The target is an RNase H1/viroplasmin domain-containing protein from Bacillota.

Target sequence: MAKKKIYAVRKGHKTGLFYTWDECKKAVHGYSGAEYKGFLTKEEAEAFLNIGAAKIITNKNSSRQQLV

Starting antibody Fv, numbered sequentially along each chain: VH: EVQLVESGGGLVQPGGSLRLSCAASGFTLYDFEMHWVRQAPGKGLEWVSAIFEDDANTYYADSVKGRFTISRDNSKNTLYLQMNSLRAEDTAVYYCAREGYDGGSGDPYRIVWGQGTLVTVSS VL: DIQMTQSPSSLSASVGDRVTITCQASQDKFPELNWYQQKPGKAPKLLIYDDDILETGVPSRFSGSGSGTDFTFTISSLQPEDIATYYCQQDDVDRLTFGQGTKVEIK

Predicted structure:
Amino acid sequence: MAKKKIYAVRKGHKTGLFYTWDECKKAVHGYSGAEYKGFLTKEEAEAFLNIGAAKIITNKNSSRQQLV
Amino acid sequence: EVQLVESGGGLVQPGGSLRLSCAASGFTLYDFEMHWVRQAPGKGLEWVSAIFEDDANTYYADSVKGRFTISRDNSKNTLYLQMNSLRAEDTAVYYCAREGYDGGSGDPYRIVWGQGTLVTVSS
Amino acid sequence: DIQMTQSPSSLSASVGDRVTITCQASQDKFPELNWYQQKPGKAPKLLIYDDDILETGVPSRFSGSGSGTDFTFTISSLQPEDIATYYCQQDDVDRLTFGQGTKVEIK
């Protein structure tokens, strides 16, 4: 049976997508500075994961943008 | 049948101690996150403490930290709350609660409650 | 920690009235949000889980809605047996977080 929410963990003991709250909790409990969020769609959850990756890429590209 | 039965409540003087027990049946207590939640007379629900599957992960509300200790005994399938240095504001009904998926088809992540045990801290 | 702000703290309504209770989370983590009914001397009873899904055996006059940080619980037509206190609740990973409760009375 499909679950209603998908959980994305950007910072935790394990990162990625989790399809139950229990799995998400195991990835983040006791982790200082954990970053996670629940979403109604996989597309939104994947976008949340990529915010951290997009920030890293944007920082590298920011140096190039300043030269333009 | 899933059941949680609390015991050990009673009248105690300020500064005293009590140990609450929560006997679990119908499931293996160590497979679930277990909580204590209390409710002072006429007040709302207040989370008190939690113990995660591996016992190394215990958590406490600031109001009880250093005074209360959560533990459990797999051989007795029983959850405990040791309450020391009790204060009048600890007066409440104490509920034991199981958190997790109830093993039916498609059941949600939920809390299963016991019936509660009353602790009264009074001179 | 996620804090749940529930409103109103109490209300009085007539039989047949539509009753609305709101709950706001302090963080947009969006874990499962549950609604409970508690009658005096009893443990809380689950009515709605995962924001808007009705628990088995619960009358259809109860409903939930919302997402993110803002959630609403509705009784479409208040009945005498609905006199109780209602709580919203989310799991804040290491702890549980409850709203302050809403006491519902019949006029």
């Amino acid at each position: 049976m499909a679950k209603k929410k998908i959980y994305a963990v950007r910072k935790g003991h394990k990162t990625g997508l989790f399809y139950t709250w229990d799995e998400c909790k195991k990835a983040v409990h006791g982790y200082s500075g954990a970053e996670y969020k629940g979403f109604l769609t996989k597309e939104e959850a994947e976008a949340f994961l990529n915010i951290g990756a997009a920030k890293i890429i944007t920082n590298k590209n920011s140096s190039r943008q300043q030269l333009v | 049948e899933v059941q949680l039965v609390e015991s050990g409540g009673g009248l105690v003087q300020p500064g005293g101690s009590l140990r609450l027990s929560c006997a679990a049946s119908g499931f293996t207590l160590y497979d679930f996150e277990m909580h204590w939640v209390r409710q002072a007379p006429g007040k709302g629900l207040e989370w008190v403490s939690a113990i995660f599957e591996d016992d190394a992960n215990t958590y406490y509300a600031d109001s009880v930290k250093g005074r209360f200790t959560i533990s459990r005994d797999n051989s007795k399938n029983t959850l405990y709350l040791q309450m020391n240095s009790l204060r009048a504001e600890d007066t409440a009904v104490y509920y034991c609660a199981r958190e997790g998926y109830d093993g039916g088809s498609g059941d949600p992540y939920r809390i299963v409650w016991g019936q509660g045990t009353l602790v009264t801290v009074s001179s | 920690d996620i804090q749940m702000t529930q409103s109103p703290s109490s209300l009085s309504a007539s039989v047949g009235d539509r009753v609305t209770i709101t709950c706001q989370a302090s963080q947009d983590k969006f874990p499962e949000l549950n609604w409970y009914q508690q009658k005096p001397g009893k443990a809380p009873k689950l009515l709605i889980y995962d924001d808007d899904i009705l628990e088995t055996g619960v009358p259809s006059r109860f409903s939930g809605s919302g997402s993110g940080t803002d959630f609403t619980f509705t009784i479409s037509s208040l009945q005498p047996e609905d006199i109780a206190t209602y709580y919203c609740q989310q799991d804040d990973v290491d702890r549980l977080t409850f709203g302050q409760g809403t006491k519902v009375e019949i006029k």

All the structures and outcomes we discuss are computed predictions, plausible but untested by experiment.

## Light D28->S

We begin in CDR-L1 with light D28->S, which is predicted to be severely damaging. In the parent sequence, our best design so far, this aspartate forms a salt bridge with target K37. Serine has no charge to offer, and the variant cannot be placed reliably on the target. That suggests the bridge helps anchor the loop, and we keep the aspartate.

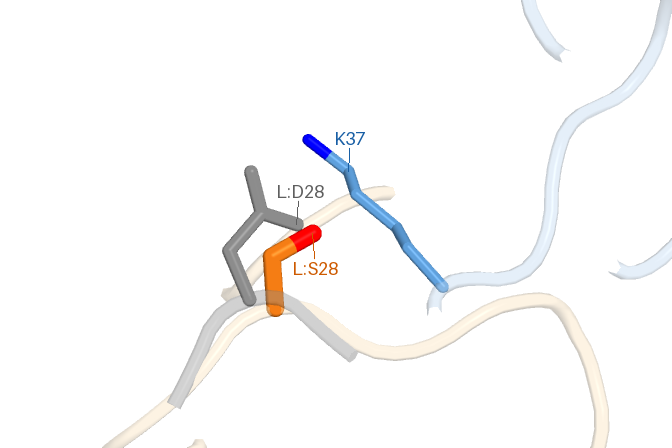
Light D28->S laid onto the parent's pose near target K37, with the old side chain in gray, the new one in orange and target residues in blue. These views use one predicted model apiece and draw its polar contacts as dashes; the text goes by what most predictions agree on, which may be fewer bonds.

## Light P31->G

Further along the loop, light P31->G is predicted to weaken binding greatly. The proline rests against target W21, while its backbone hydrogen-bonds to target K5. With glycine, no dependable pose emerges. Removing the ring takes away both a packing surface and a restraint on the backbone, and either loss could be responsible.

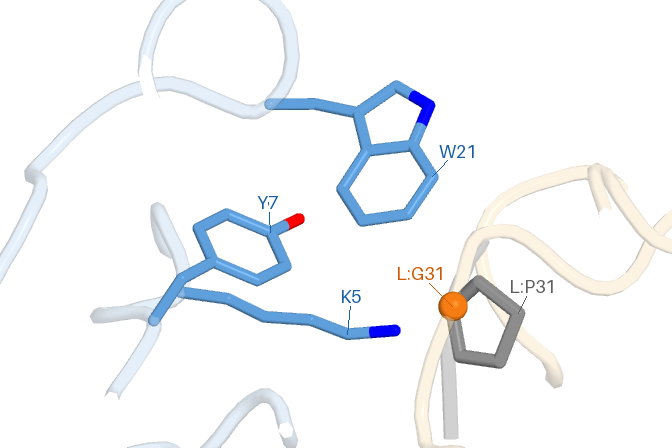
Light P31->G, with target K5, Y7 and W21.

## Light D91->E

In CDR-L3, the substitution light D91->E is predicted to be damaging. Either acid hydrogen-bonds to target W21, packs against it and forms a salt bridge with target K25. But glutamate gives up the packing against that lysine, while heavy Y109 loses its packing with target D22, and light V93 with target W21. In this setting, the extra methylene seems to disturb the fit.

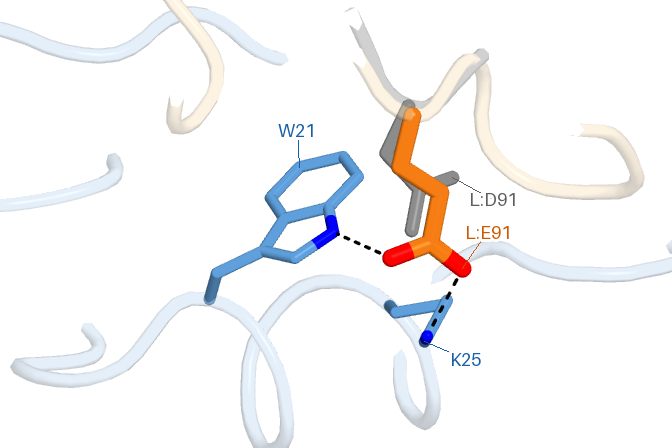
Light D91->E, with target W21 and K25.

## Light D50->W

Next is light D50->W in CDR-L2, and the prediction is much weaker binding. The aspartate pairs with the charge of target K5 and makes a backbone hydrogen bond to target K4. The variant has no trustworthy pose, but we can infer that a bulky, neutral ring is a poor replacement for an acid beside these lysines.

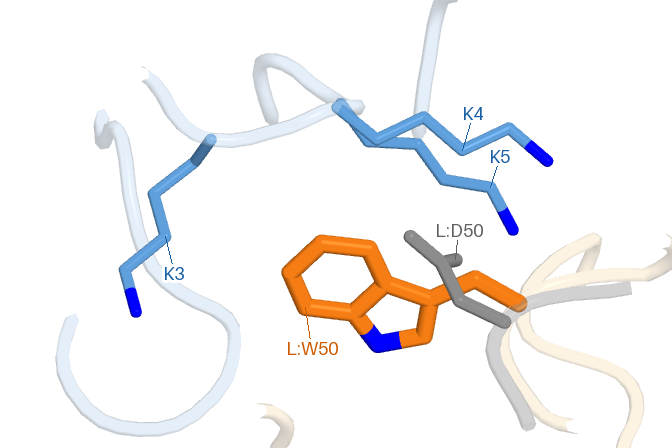
Light D50->W laid onto the parent's pose, with target K3, K4 and K5.

## Light P31->F

Back in CDR-L1, light P31->F is predicted to weaken binding. Phenylalanine preserves the contacts with target K5 and W21 and also reaches target Y36. Across the interface, heavy Y59 settles against target G30, while heavy F52 comes off target K25. So the added packing brings no net benefit. Taken with the glycine variant, this points to proline's shape or rigidity as what matters.

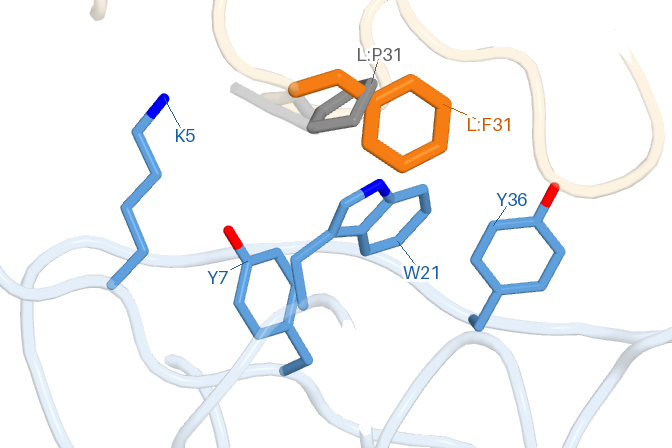
Light P31->F among target K5, Y7, W21 and Y36.

## Light I53->P

Light I53->P, in CDR-L2, is predicted to be highly damaging. The isoleucine has no persistent contact with the target, yet the variant's placement becomes uncertain, so direct contacts do not explain this. Proline may distort the stretch that presents light D50, D51 and D52 to the target's lysines.

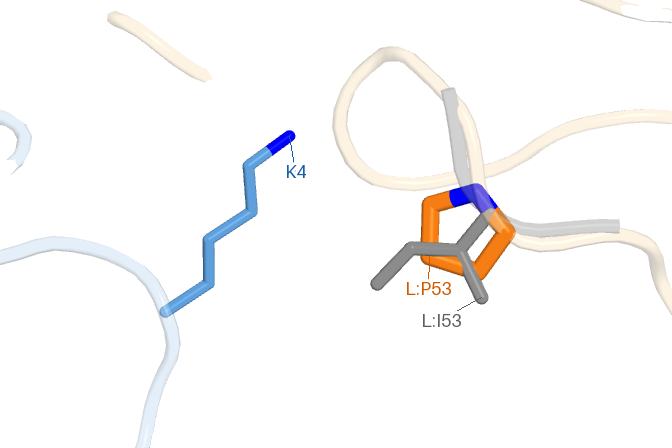
Light I53->P laid onto the parent's pose near target K4.

## Heavy Y101->F

Now to CDR-H3, where heavy Y101->F is predicted to be tolerated. Tyrosine lies against target T20 and D22 and hydrogen-bonds to the backbone of target W21. Phenylalanine, lacking the hydroxyl, only grazes target D22. Those contacts appear dispensable, but a tie does not replace the parent sequence, so tyrosine stays.

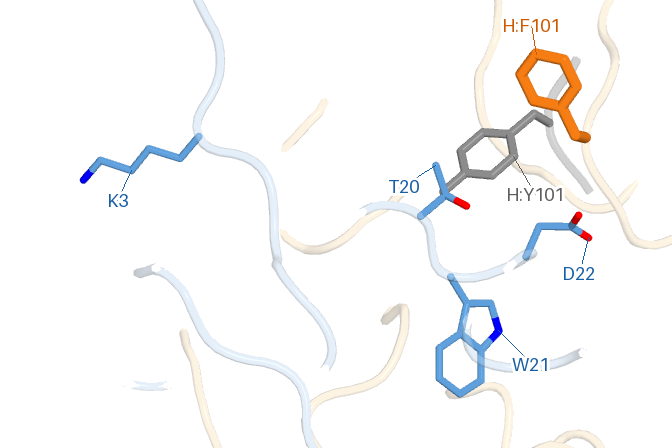
Heavy Y101->F, with target K3, T20, W21 and D22.

## Heavy F52->D

In CDR-H2, heavy F52->D leaves predicted binding about the same. The phenyl ring packs against target K25 and H29, whereas aspartate keeps only the histidine and adds a hydrogen bond to it. Packing also disappears between heavy E33 and target K25, and between heavy N57 and target H29. The polar gain may offset these losses.

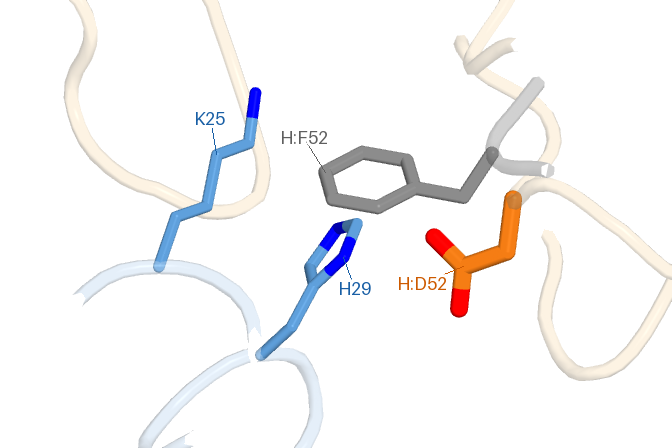
Heavy F52->D beside target K25 and H29.

## Light D28->E

The variant light D28->E is predicted to be damaging. The charge is unchanged, yet the salt bridge to target K37 dwindles to a glancing touch. Heavy Y59 and light D94 gain packing with target G30 and H29 respectively, and heavy E33 loses its packing with target K25. Recalling the serine variant, we can infer that this position needs both the negative charge and aspartate's shorter reach.

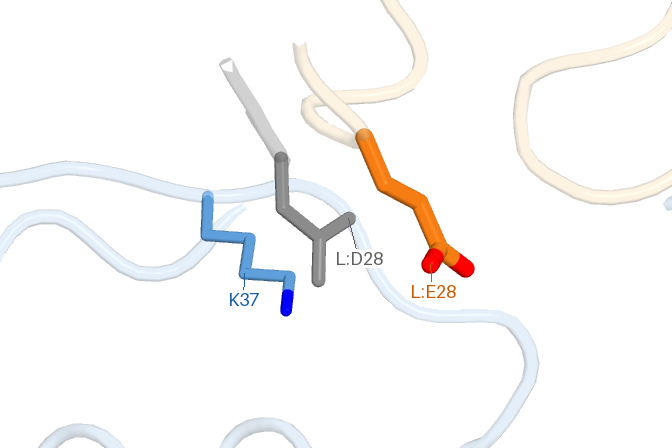
Light D28->E beside target K37.

## Light F30->N

Staying in CDR-L1, light F30->N is predicted to strengthen binding. Phenylalanine packs against target K5, G38 and L40, with a backbone hydrogen bond to the lysine. Asparagine lets go of target L40, retains the rest, and adds hydrogen bonds to target K5 and the backbone of target G38. An amide can both donate and accept, which probably suits a site between a lysine and a strand's backbone.

Elsewhere, light D52 gains a salt bridge with target K3, and light D94 packs against target H29. This variant becomes the parent sequence.

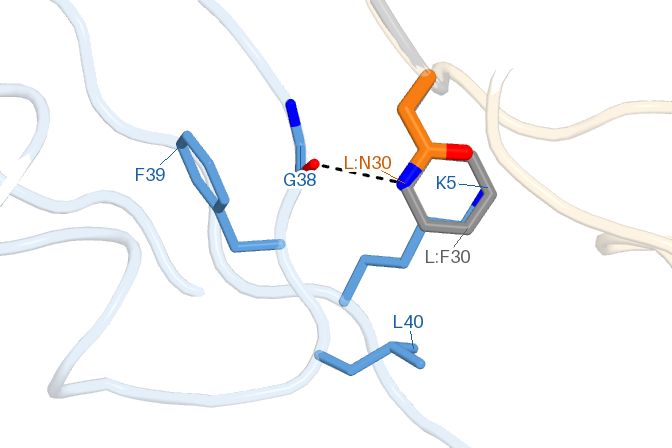
Light F30->N, with target K5, G38, F39 and L40.

## Light E32->P

Two residues along, light E32->P is predicted to be advantageous. Glutamate only brushes target K5, Y7 and W21, whereas proline sits against the tryptophan. Its small nonpolar ring suits an aromatic surface, and consecutive prolines at light positions 31 and 32 may hold the loop in a useful shape. We carry this substitution forward together with light N30.

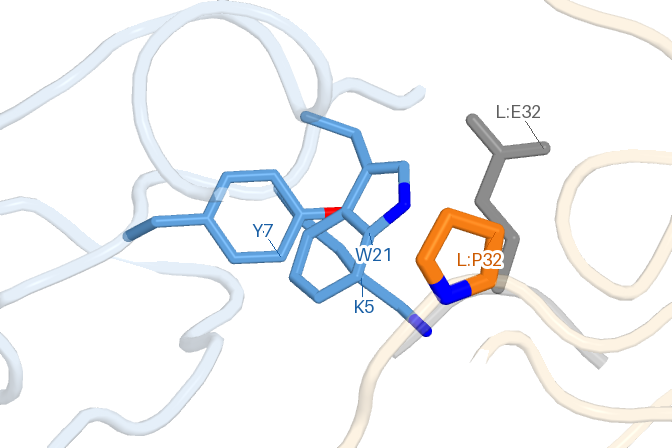
Light E32->P, with target K5, Y7 and W21.

## Light P32->V

Against this new parent sequence, light P32->V is predicted to weaken binding. Valine also packs against target W21, so the contacts do not account for the difference. A reasonable reading is that proline contributes a backbone restraint that another small hydrophobic residue cannot supply.

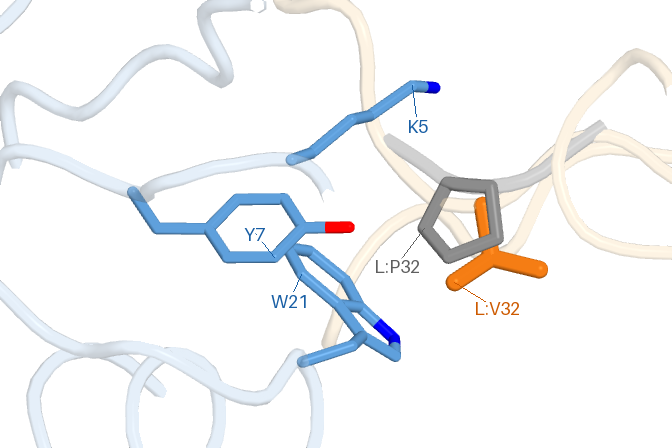
Light P32->V near target K5, Y7 and W21.

## Light D91->E, revisited

With light N30 and P32 in place, light D91->E is predicted to be tolerated. Glutamate holds on to target W21 but loses both the packing and the salt bridge with target K25. Heavy Y59 gains packing with target H29, and light P32 with target Y7. Meanwhile, light D94 loses contacts with target H29 and G30, and heavy E33 its packing with target K25.

This same substitution was damaging in the earlier prediction, so perhaps the altered CDR-L1 now cushions it. It offers no gain, and aspartate remains.

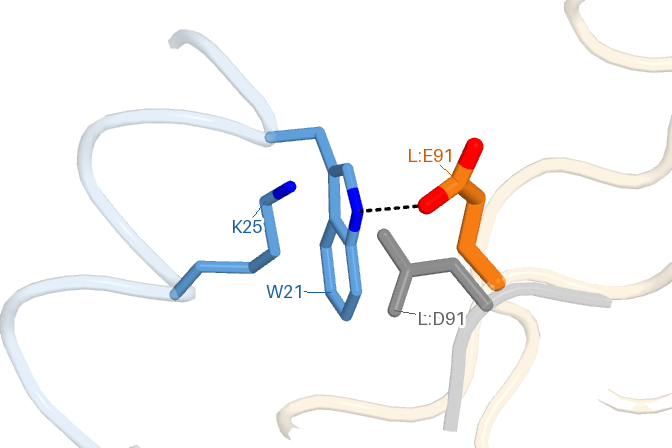
Light D91->E in the updated parent sequence, with target W21 and K25.

## Heavy F52->W

For heavy F52->W, the prediction is essentially no change. The larger ring keeps target K25 and H29 and extends to target K26, which also gains a salt bridge from heavy E53. Heavy E33 stops packing against target K25. Since phenylalanine, aspartate and tryptophan fare alike, this position looks permissive.

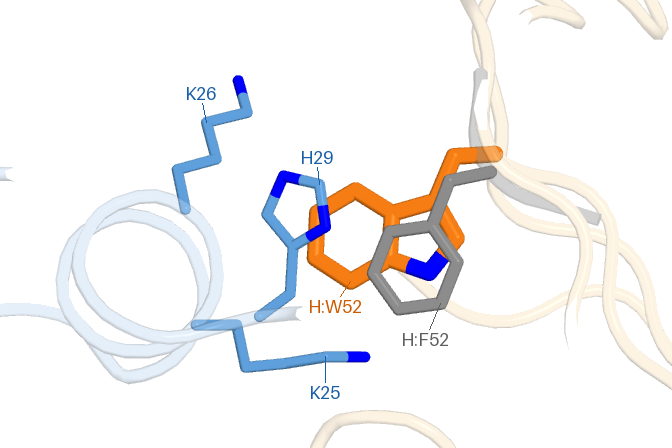
Heavy F52->W, with target K25, K26 and H29.

## Heavy E33->A

Moving to CDR-H1, heavy E33->A is predicted to be tolerated. Glutamate packs against target K25 and forms a salt bridge with it, but also sits near the negative charge of target D22. Alanine makes no lasting contact, so an attraction and a repulsion go together and may cancel.

Other contacts rearrange, including new hydrogen bonds from the light V93 backbone to target K25 and from light D94 to target H29. The parent sequence stands.

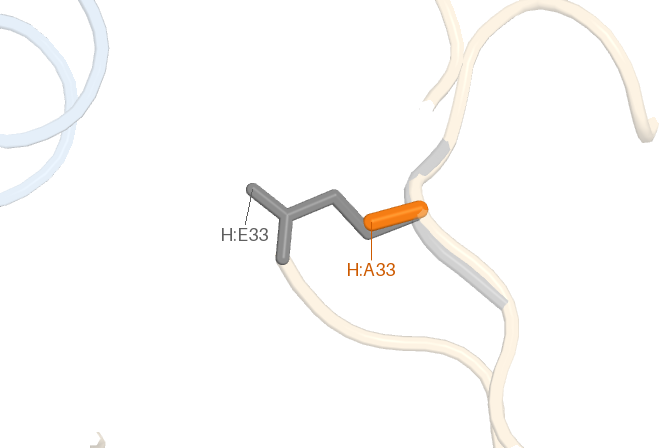
Heavy E33->A, with the parent binder laid onto the variant's pose.

## Light P32->Y

Light P32->Y is predicted to weaken binding sharply. Tyrosine still packs against target W21, but the binder shifts on the target, and heavy E33 loses its packing with target K25. Like valine, tyrosine lacks proline's restraint, and its bulk probably adds a problem of space.

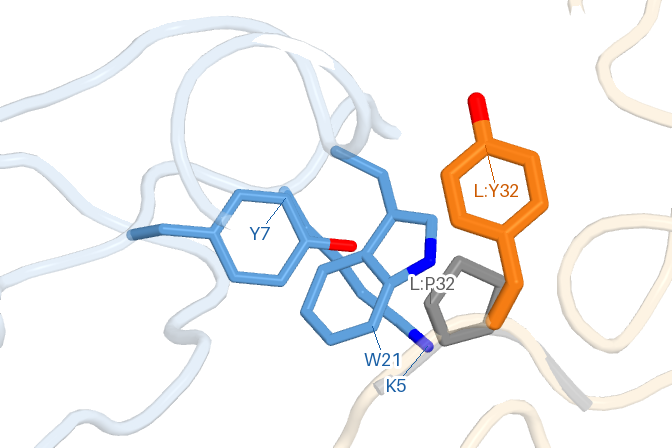
Light P32->Y, with target K5, Y7 and W21.

## Light N30->P

In the same loop, light N30->P is predicted to be severely damaging. Asparagine's hydrogen bonds and packing with target K5 and G38 all vanish. Proline finds no stable contact, and the binder adopts a different pose. Proline cannot donate a hydrogen bond, and it may also force a backbone shape that neither phenylalanine nor asparagine imposes.

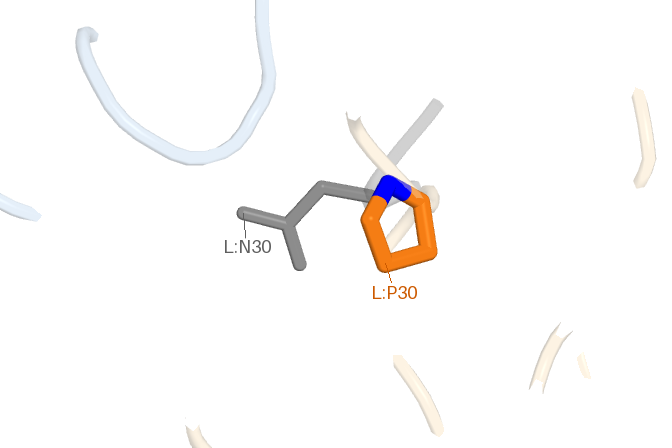
Light N30->P, with the parent binder laid onto the variant's pose.

## Light D92->E

In CDR-L3, light D92->E is predicted to be neutral. Both acids merely skim target Y36, and although heavy E33 loses its packing with target K25, little changes overall. A side chain this loosely engaged presumably has room for an extra methylene. We keep the parent sequence.

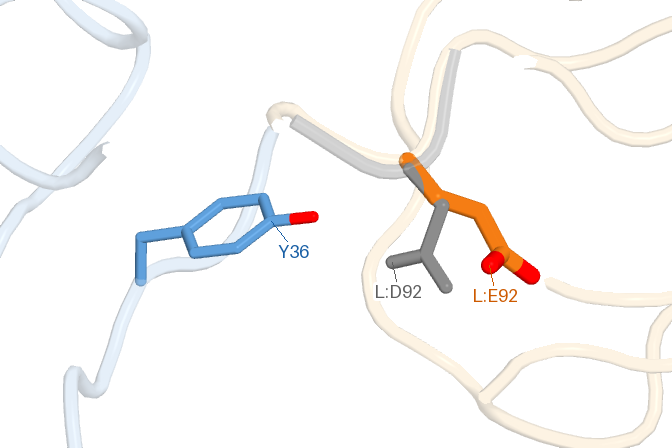
Light D92->E beside target Y36.

## What this target wants from a binder

The best design carries light F30->N and light E32->P. Together they are predicted to be strongly advantageous over the starting design, and the interface is modelled with confidence.

Final sequence: VH: EVQLVESGGGLVQPGGSLRLSCAASGFTLYDFEMHWVRQAPGKGLEWVSAIFEDDANTYYADSVKGRFTISRDNSKNTLYLQMNSLRAEDTAVYYCAREGYDGGSGDPYRIVWGQGTLVTVSS VL: DIQMTQSPSSLSASVGDRVTITCQASQDKNPPLNWYQQKPGKAPKLLIYDDDILETGVPSRFSGSGSGTDFTFTISSLQPEDIATYYCQQDDVDRLTFGQGTKVEIK

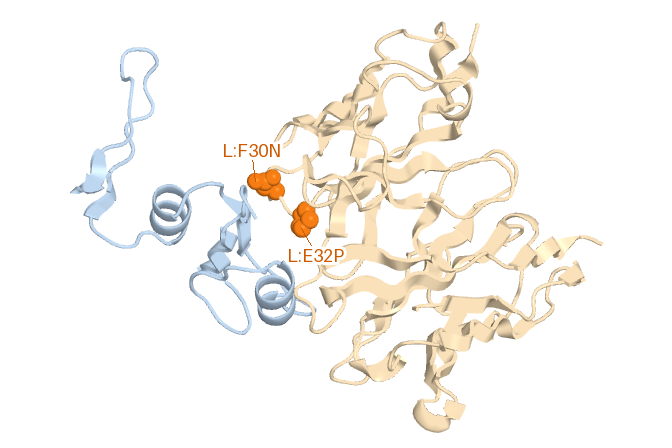
The whole final complex, with the target in pale blue, the binder in pale orange and the changed side chains, light N30 and P32, as orange spheres.

So what do the predictions favor? Above all, they favor a precisely shaped CDR-L1. That means aspartate at light 28 for target K37, a small amide at light 30 for target K5 and G38, and prolines at light 31 and 32 against target W21. Within this loop, light K29 pairs backbone to backbone with target G38.

Around it, the modelled interface meets lysines with acids. Light D51 and D52 engage the target's K3 and K5 patch, while light D91 and heavy E99 engage target K25. Aspartate is the safer choice at light 91. Heavy Y109 and light V93 add packing against target W21, though neither is varied here. There is more freedom at heavy 33, 52 and 101 and at light 92, at least for the substitutions we have seen.

The predictions argue against neutralizing or lengthening light D28, replacing either CDR-L1 proline, and putting tryptophan at light 50. They also argue against proline at light 30 or 53: its rigidity appears to help only where it matches the shape the loop needs.